The target was a PadR family transcriptional regulator from Bacillota, possibly a single domain of the protein.

Target sequence: MNTELLKGVVEIFILGLVFKKDSYGYEIAKNIKDLSNEKYAIAEGTLYPALKRLENKGCLKSYMHFNQENKRKRKYYKITEDGKKEFFSKCQEFKELGSLIKYLEEGICK

Starting binder sequence: GSELEELINKLFKKKKNEAKEFKFTEKEFEELFEKIVKQAKKEYPDKGDDEIIEFIEDMVLFKFDAQEEEINKLKKKIKKKKKKKN

In silico complex, binder last:
Amino acid sequence: MNTELLKGVVEIFILGLVFKKDSYGYEIAKNIKDLSNEKYAIAEGTLYPALKRLENKGCLKSYMHFNQENKRKRKYYKITEDGKKEFFSKCQEFKELGSLIKYLEEGICK
Amino acid sequence: GSELEELINKLFKKKKNEAKEFKFTEKEFEELFEKIVKQAKKEYPDKGDDEIIEFIEDMVLFKFDAQEEEINKLKKKIKKKKKKKN
């Protein structure tokens, strides 16, 4: 899958993963890679602009978590109610596009 | 693979195995951080200064999390080897 197509779906992946639980950038990137059986590795230059766009839209909120045990900070993202609506809307749009592509492909094979 | 990512990776490289508690002097860190900011502005010229700093912080946090995961994997392998020997 090329970079332009991946940019089109990366927001769906982020919203879906954060919908399941609050998450941080490395974990999101790792889970996208795992979901694709290591076929897609999201570059940081793609991931963080997408996270920022979703936050600016009000679909995500970020917060800092401090772990006293290892003295590390993590920036977590939480999905908002608007983010949940956006996730389902994007999923429906993608499903509709896929159905159209399948219809065209089947028409060629007939 | 970007020049920005390569500069940020330098923050996480250890000097020789002589001092593990501090990788850089304050001066060395400030010089490297200035290079990182300059390169980030070059690669993302339409971002404001506050956005650039936040972006760099997010990339640094990502690298810390990646290092922690690698260390945890190595610790698990060492524990498994000890149990097999016993």

All structures and effects on binding described here were computed, not measured.

## Variant 1

Glu69Gln, in the binder's third helix, reduced predicted binding. Neither the starting design nor this variant could be placed reliably on the target, so contacts offered no explanation. The start remained the incumbent, the best design so far.

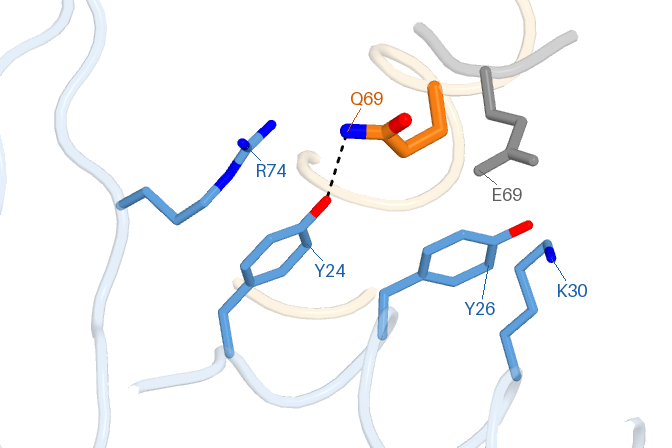
Glu69Gln near target Tyr24, Tyr26, Lys30 and Arg74, with the old side chain gray, the new one orange and target residues blue. Each close-up shows one of several predicted models, with close polar atoms joined by dashes; the text goes by what most predictions agree on, which may be fewer bonds.

## Variant 2

Phe55Tyr, Met59Ile, Ala66Val and Glu68Asp, all in helix 3, were together expected to hurt binding. The binder's placement stayed uncertain, and the set was dropped.

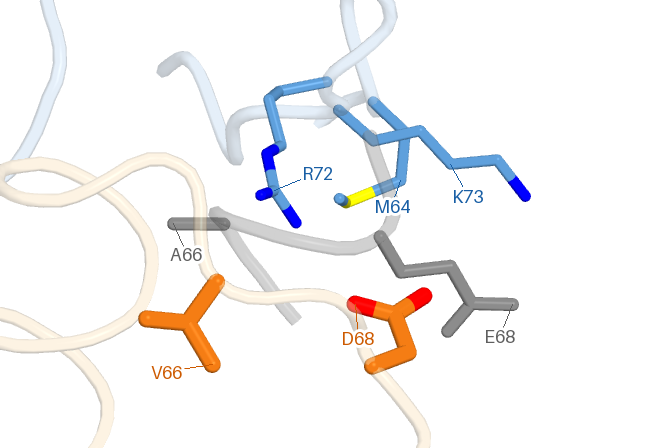
Glu68Asp and Ala66Val with target Met64, Arg72 and Lys73, the old binder overlaid on the new pose.

## Variant 3

With Glu68Tyr, predicted binding fell. Exchanging an acid for an aromatic ring produced no dependable pose, and Glu68 was retained.

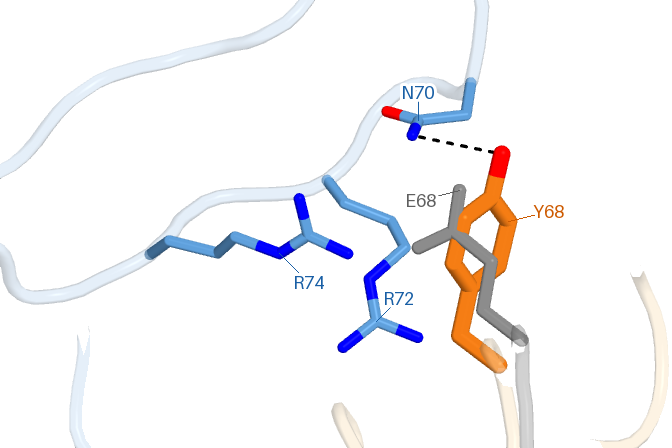
Glu68Tyr with target Asn70, Arg72 and Arg74.

## Variant 4

Phe62Val reduced predicted binding and was discarded. It removed much of a hydrophobic side chain from helix 3, but no trustworthy interface existed to show the consequences.

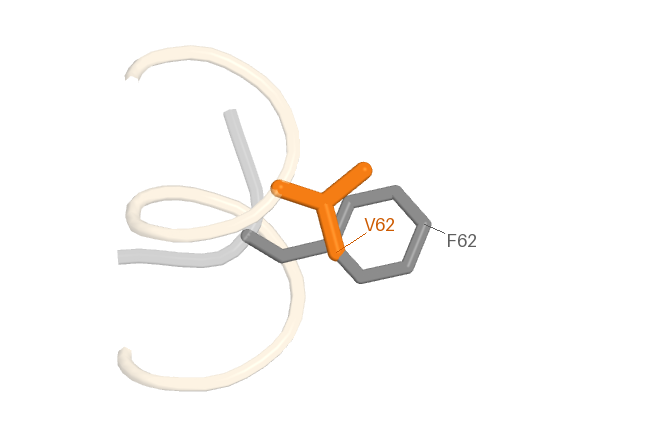
Phe62Val, the old binder overlaid on the new pose, with no target residue close enough to draw.

## Variant 5

Glu54Lys, Ala66Leu and Glu69Leu were jointly expected to hurt. Helix 3 became less acidic and the pose remained unresolved, so the start was kept.

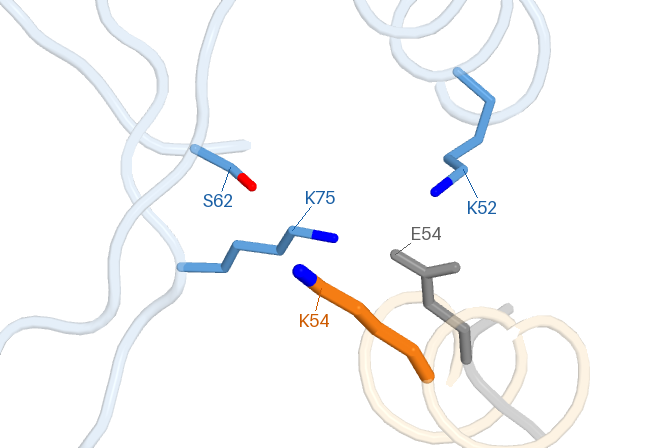
Glu54Lys with target Lys52, Ser62 and Lys75.

## Variant 6

Glu51Pro, Asp58Pro and Glu68Asp lowered predicted binding and were rejected. Proline lacks the backbone NH that helical hydrogen bonding requires and may have distorted helix 3, though the uncertain pose left the cause open.

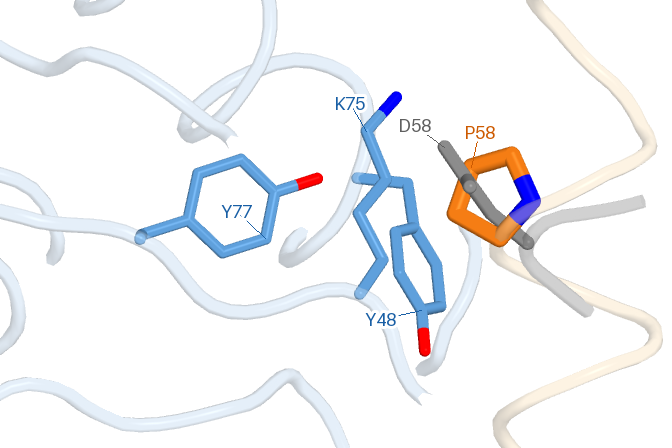
Asp58Pro with target Tyr48, Lys75 and Tyr77.

## Variant 7

Leu61Ser greatly improved predicted binding and became the incumbent. A well-defined complex emerged, with helix 3 lying against the target. Ser61 itself only grazed target Arg72, so the benefit was probably indirect: removing the bulkier leucine may have let neighboring residues settle into place.

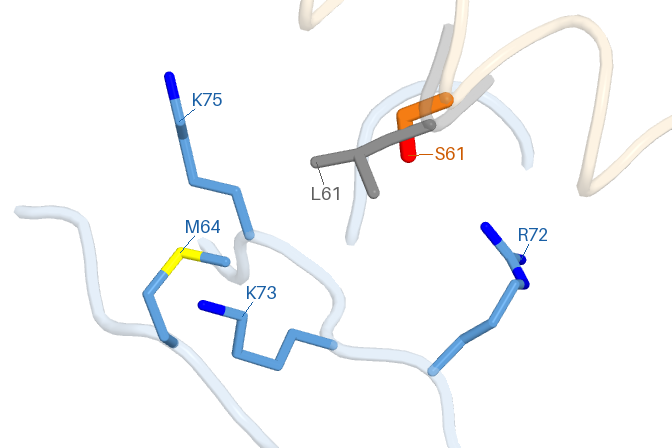
Leu61Ser with target Met64, Arg72, Lys73 and Lys75.

## Variant 8

Glu51Arg, Phe62Gln and Asp65Glu sharply reduced predicted binding. In the incumbent, Glu51 lay at the edge of target Lys52, while Phe62 nestled among target Gly25, Tyr26, Ala29, Glu44 and Tyr48. Asp65 rested against target Tyr24 and Tyr26 and formed salt bridges with Arg72 and Arg74.

The discarded variant had no reliable pose. Replacing the enclosed ring with a polar amide was a plausible cause, but was not tested alone.

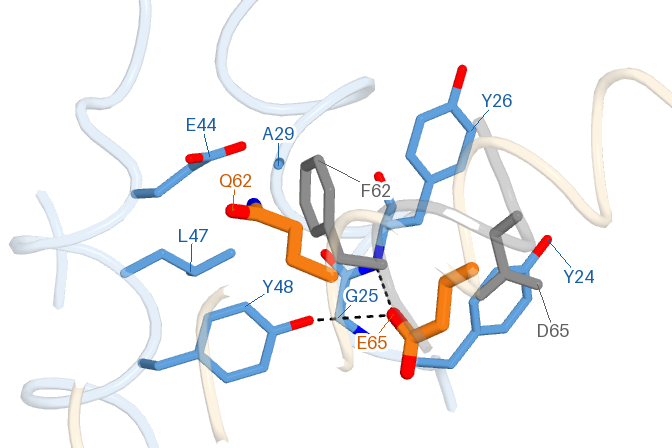
Phe62Gln and Asp65Glu with target Tyr24, Gly25, Tyr26, Ala29, Glu44, Leu47 and Tyr48.

## Variant 9

Asp58Glu was expected to hurt binding. Both acids lay against target Tyr48 and paired with Lys75, but salt bridges disappeared elsewhere, from binder Lys63 to target Glu44 and from binder Glu68 to target Arg72. The extra methylene may have nudged the helix out of position. Asp58 stayed.

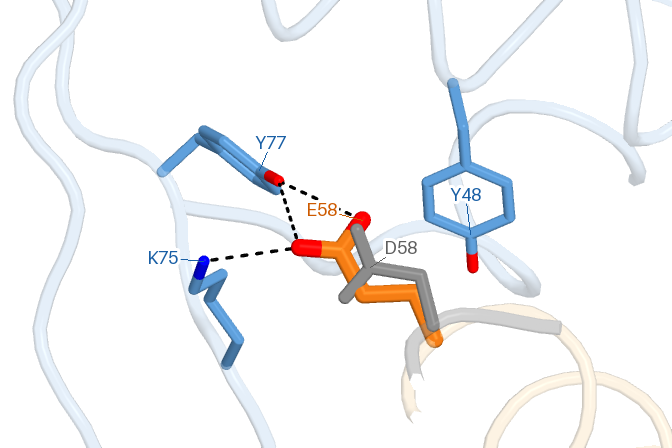
Asp58Glu with target Tyr48, Lys75 and Tyr77.

## Variant 10

Predicted binding dropped steeply with Glu54Tyr, Ser61Gln, Ala66Leu and Glu69Lys. Binder Glu54 had bridged target Lys52 and Lys75, and Ala66 had contacted target Tyr26. Binder Glu69 had hydrogen-bonded to that tyrosine and paired with target Lys30.

The variant removed both acids, enlarged positions 61 and 66, and lost its defined pose. It was rejected, with no single mutation identifiable as the cause.

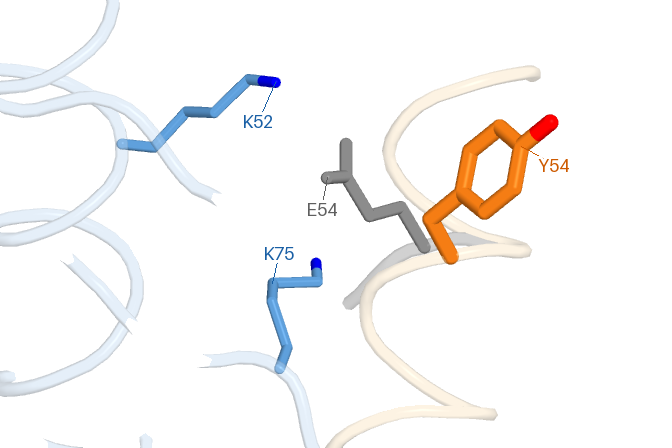
Glu54Tyr with target Lys52 and Lys75, the variant overlaid on the earlier pose.

## Variant 11

Asp65Arg alone greatly reduced predicted binding, and the binder could no longer be placed with confidence. A long, positive side chain replaced the short acid that had paired with target Arg72 and Arg74, probably turning attraction into repulsion and crowding. Asp65 was kept.

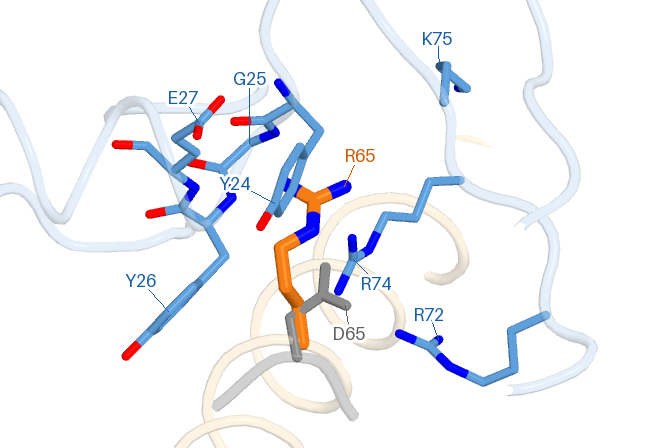
Asp65Arg with target Tyr24, Gly25, Tyr26, Glu27, Arg72, Arg74 and Lys75, the variant overlaid on the earlier pose.

## Variant 12

Glu51Tyr, Met59Val, Ala66Lys and Glu69Asp together improved predicted binding markedly. Tyr51 leaned on target Lys52, which the glutamate had only brushed. Val59 kept methionine's contact with target Glu44 and added Tyr48, while Lys66, like alanine, met target Tyr26. Asp69 preserved the hydrogen bond to Tyr26 and the salt bridge to Lys30, though it lay less closely against that lysine.

Elsewhere, binder Phe22 reached target Arg72, and binder Glu5 no longer sat near the like-charged target Glu44. Closer packing and less repulsion may both have contributed. All four mutations entered the incumbent.

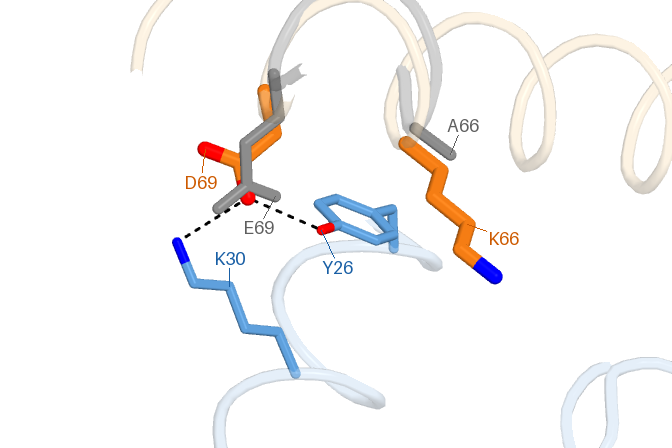
Glu69Asp and Ala66Lys with target Tyr26 and Lys30.

## Variant 13

Phe22Leu, Tyr44Phe and Asp69Glu were expected to help, and were carried forward. Leu22, in helix 1, still contacted target Arg72, and Phe44, in a loop, still rested on target Pro49. The restored Glu69 engaged target Tyr26 and Lys30 as aspartate had. Binder Glu18 newly lay along target Arg72, a possible source of the gain that could not be assigned to any one mutation.

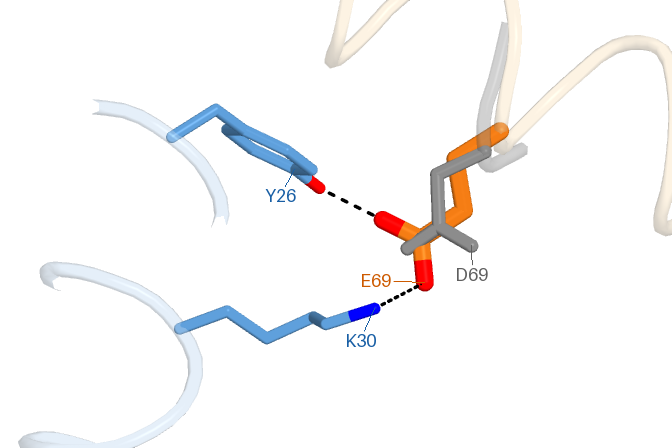
Asp69Glu with target Tyr26 and Lys30.

## Variant 14

Glu18Gln, Phe55Ile, Val59Phe and Lys63His caused a large fall in predicted binding. Gln18 lost the acid's contact and salt bridge with target Arg72. Binder Phe55 had covered target Glu44, Gly45 and Tyr48, whereas Ile55 met Lys52 instead, and the new Phe59 took up that patch. His63 offered target Glu44 a hydrogen bond in place of a salt bridge.

Binder Asp65 also lost its pairing with target Arg72. New contacts with target Lys52 and Lys30 apparently did not compensate, and the incumbent stood.

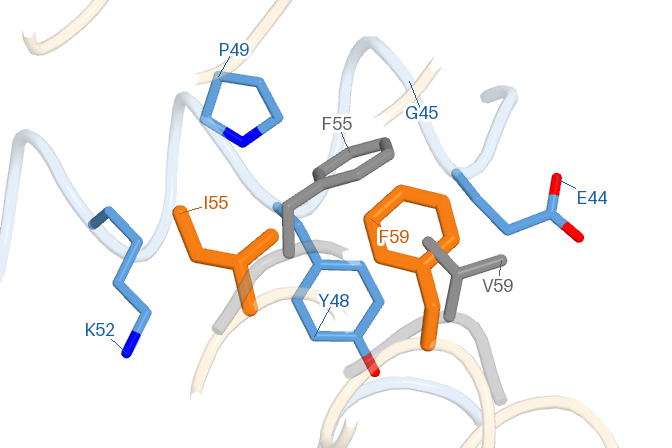
Phe55Ile and Val59Phe with target Glu44, Gly45, Tyr48, Pro49 and Lys52.

## Variant 15

Leu74Met left predicted binding essentially unchanged. Neither side chain at this helix 3 position made lasting contact with the target, consistent with a neutral exchange of similar hydrophobic residues. Leu74 was retained.

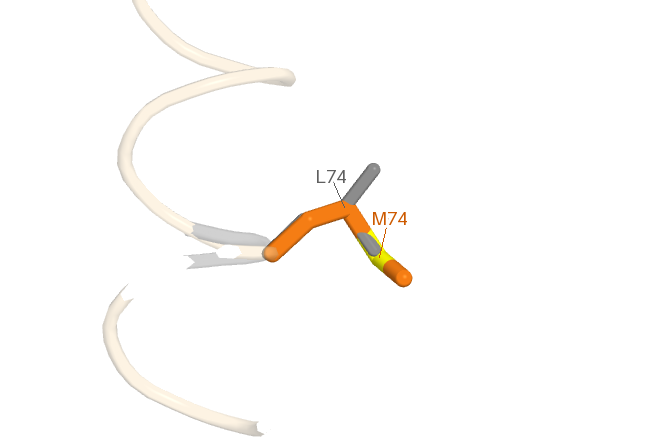
Leu74Met, with no target residue close enough to draw.

## Variant 16

Glu18Thr, Gln39Thr, Phe55Val and Ser61Asp were expected to hurt substantially. Thr18 and Asp61 only skimmed target Arg72, and the salt bridge from position 18 was gone. Thr39, in helix 2, lost glutamine's faint contact with target Gly45. Val55 left the Glu44, Gly45 and Tyr48 patch and scarcely reached target Lys52.

This rejected set, like variant 14, removed both Glu18 and Phe55, suggesting that at least one of them mattered.

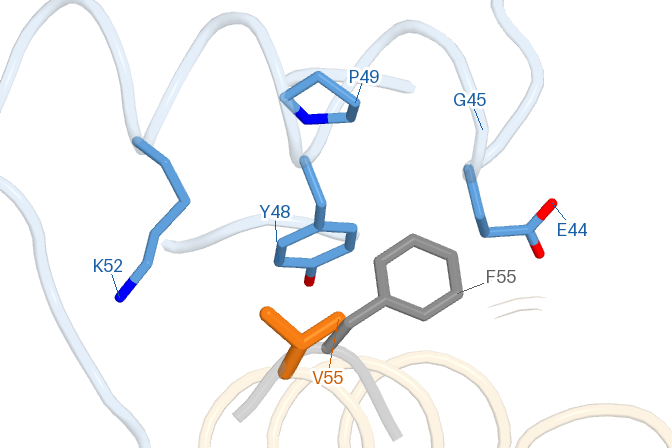
Phe55Val with target Glu44, Gly45, Tyr48, Pro49 and Lys52.

## Variant 17

Glu69Arg strongly reduced predicted binding. Arginine still touched target Tyr26, but it lost the hydrogen bond and set a positive charge beside Lys30, where a salt bridge had been. The disturbance seemed to spread: binder Phe55, Val59 and Phe62 lost contact with target Gly45, Glu44 and Leu47, respectively, although some contacts formed elsewhere. Glu69 stayed.

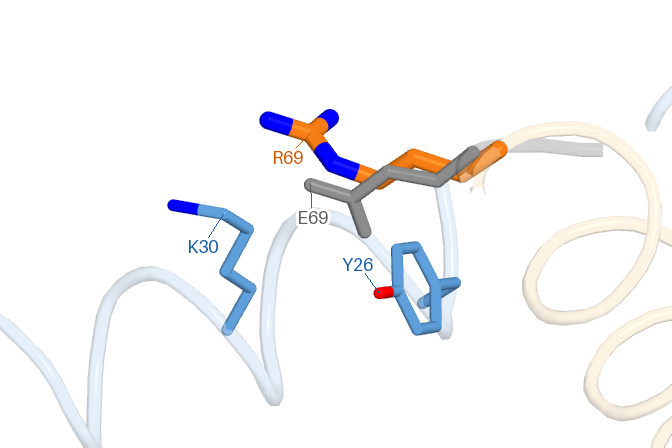
Glu69Arg with target Tyr26 and Lys30.

## Variant 18

With Lys63Met, predicted binding was greatly reduced. Methionine lay against target Glu44 but could not replace lysine's salt bridge, and binder Phe55 slipped from target Gly45 toward Pro49. Because the side chains are similar in length, the lost charge was the likely cause. Lys63 was kept.

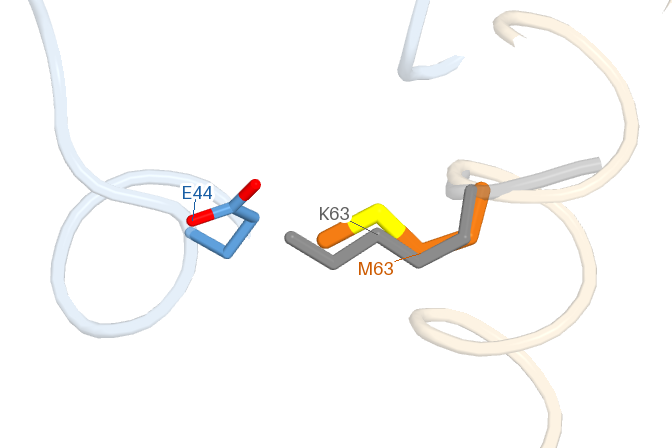
Lys63Met with target Glu44.

## Variant 19

Glu21Gln, Leu22Tyr and Phe44Tyr reduced predicted binding. Gln21 made a marginal new contact with target Asn70, and Tyr22 added a hydrogen bond to target Arg72, but binder Glu18 no longer lay along that arginine. Tyr44 traded contact with target Pro49 for a hydrogen bond to the Gly45 backbone. The added hydrogen bonds apparently did not repay the lost packing, and the incumbent remained.

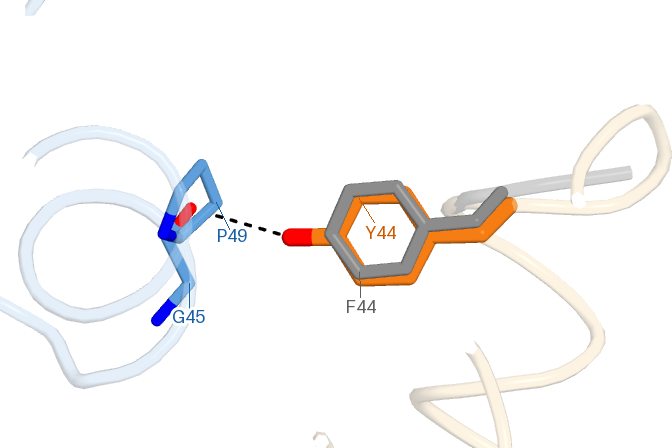
Phe44Tyr with target Gly45 and Pro49.

## The resulting design

Variant 13 was the best overall, with a confidently modelled interface and far better predicted binding than the start. It carried Phe22Leu, Tyr44Phe, Glu51Tyr, Met59Val, Leu61Ser and Ala66Lys.

Final sequence: GSELEELINKLFKKKKNEAKELKFTEKEFEELFEKIVKQAKKEFPDKGDDYIIEFIEDVVSFKFDKQEEEINKLKKKIKKKKKKKN

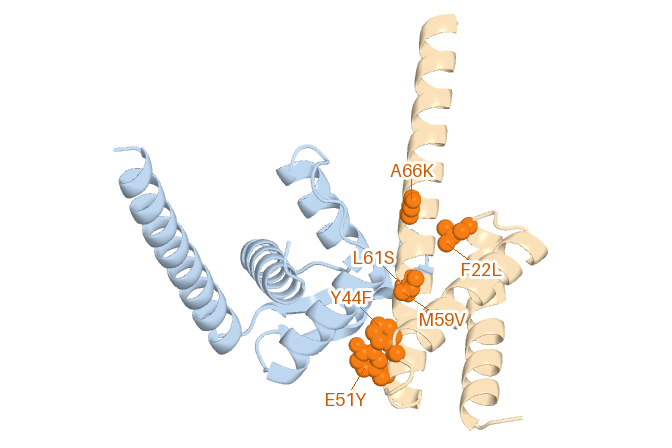
The final complex, with the target pale blue, the binder pale orange and side chains that differ from the start as orange spheres.

The predictions favored a binder whose third helix presented a hydrophobic center flanked by matched charges. Binder Phe55, Val59 and Phe62 covered the target surface around Glu44 and Tyr48, with Phe62 extending to Gly25, Tyr26, Ala29 and Leu47. Binder Lys66 rested on target Tyr26, and Leu22 and Phe44 added nonpolar contacts with target Arg72 and Pro49. A small serine was favored over leucine at binder position 61.

Binder acids met the target's basic residues: Glu54 and Asp58 at Lys75, Glu54 also at Lys52, Glu18 at Arg72, Asp65 and Glu68 at Arg72 and Arg74, and Glu69 at Lys30. Binder Lys63 supplied the positive partner for target Glu44.

The clearest changes to avoid, each tested alone, were placing arginine at binder position 65 or 69, removing the charge at 63 and lengthening the acid at 58. The predictions also disfavored replacing Phe55 or Phe62 with smaller side chains, although that evidence came from combined mutations or uncertain poses.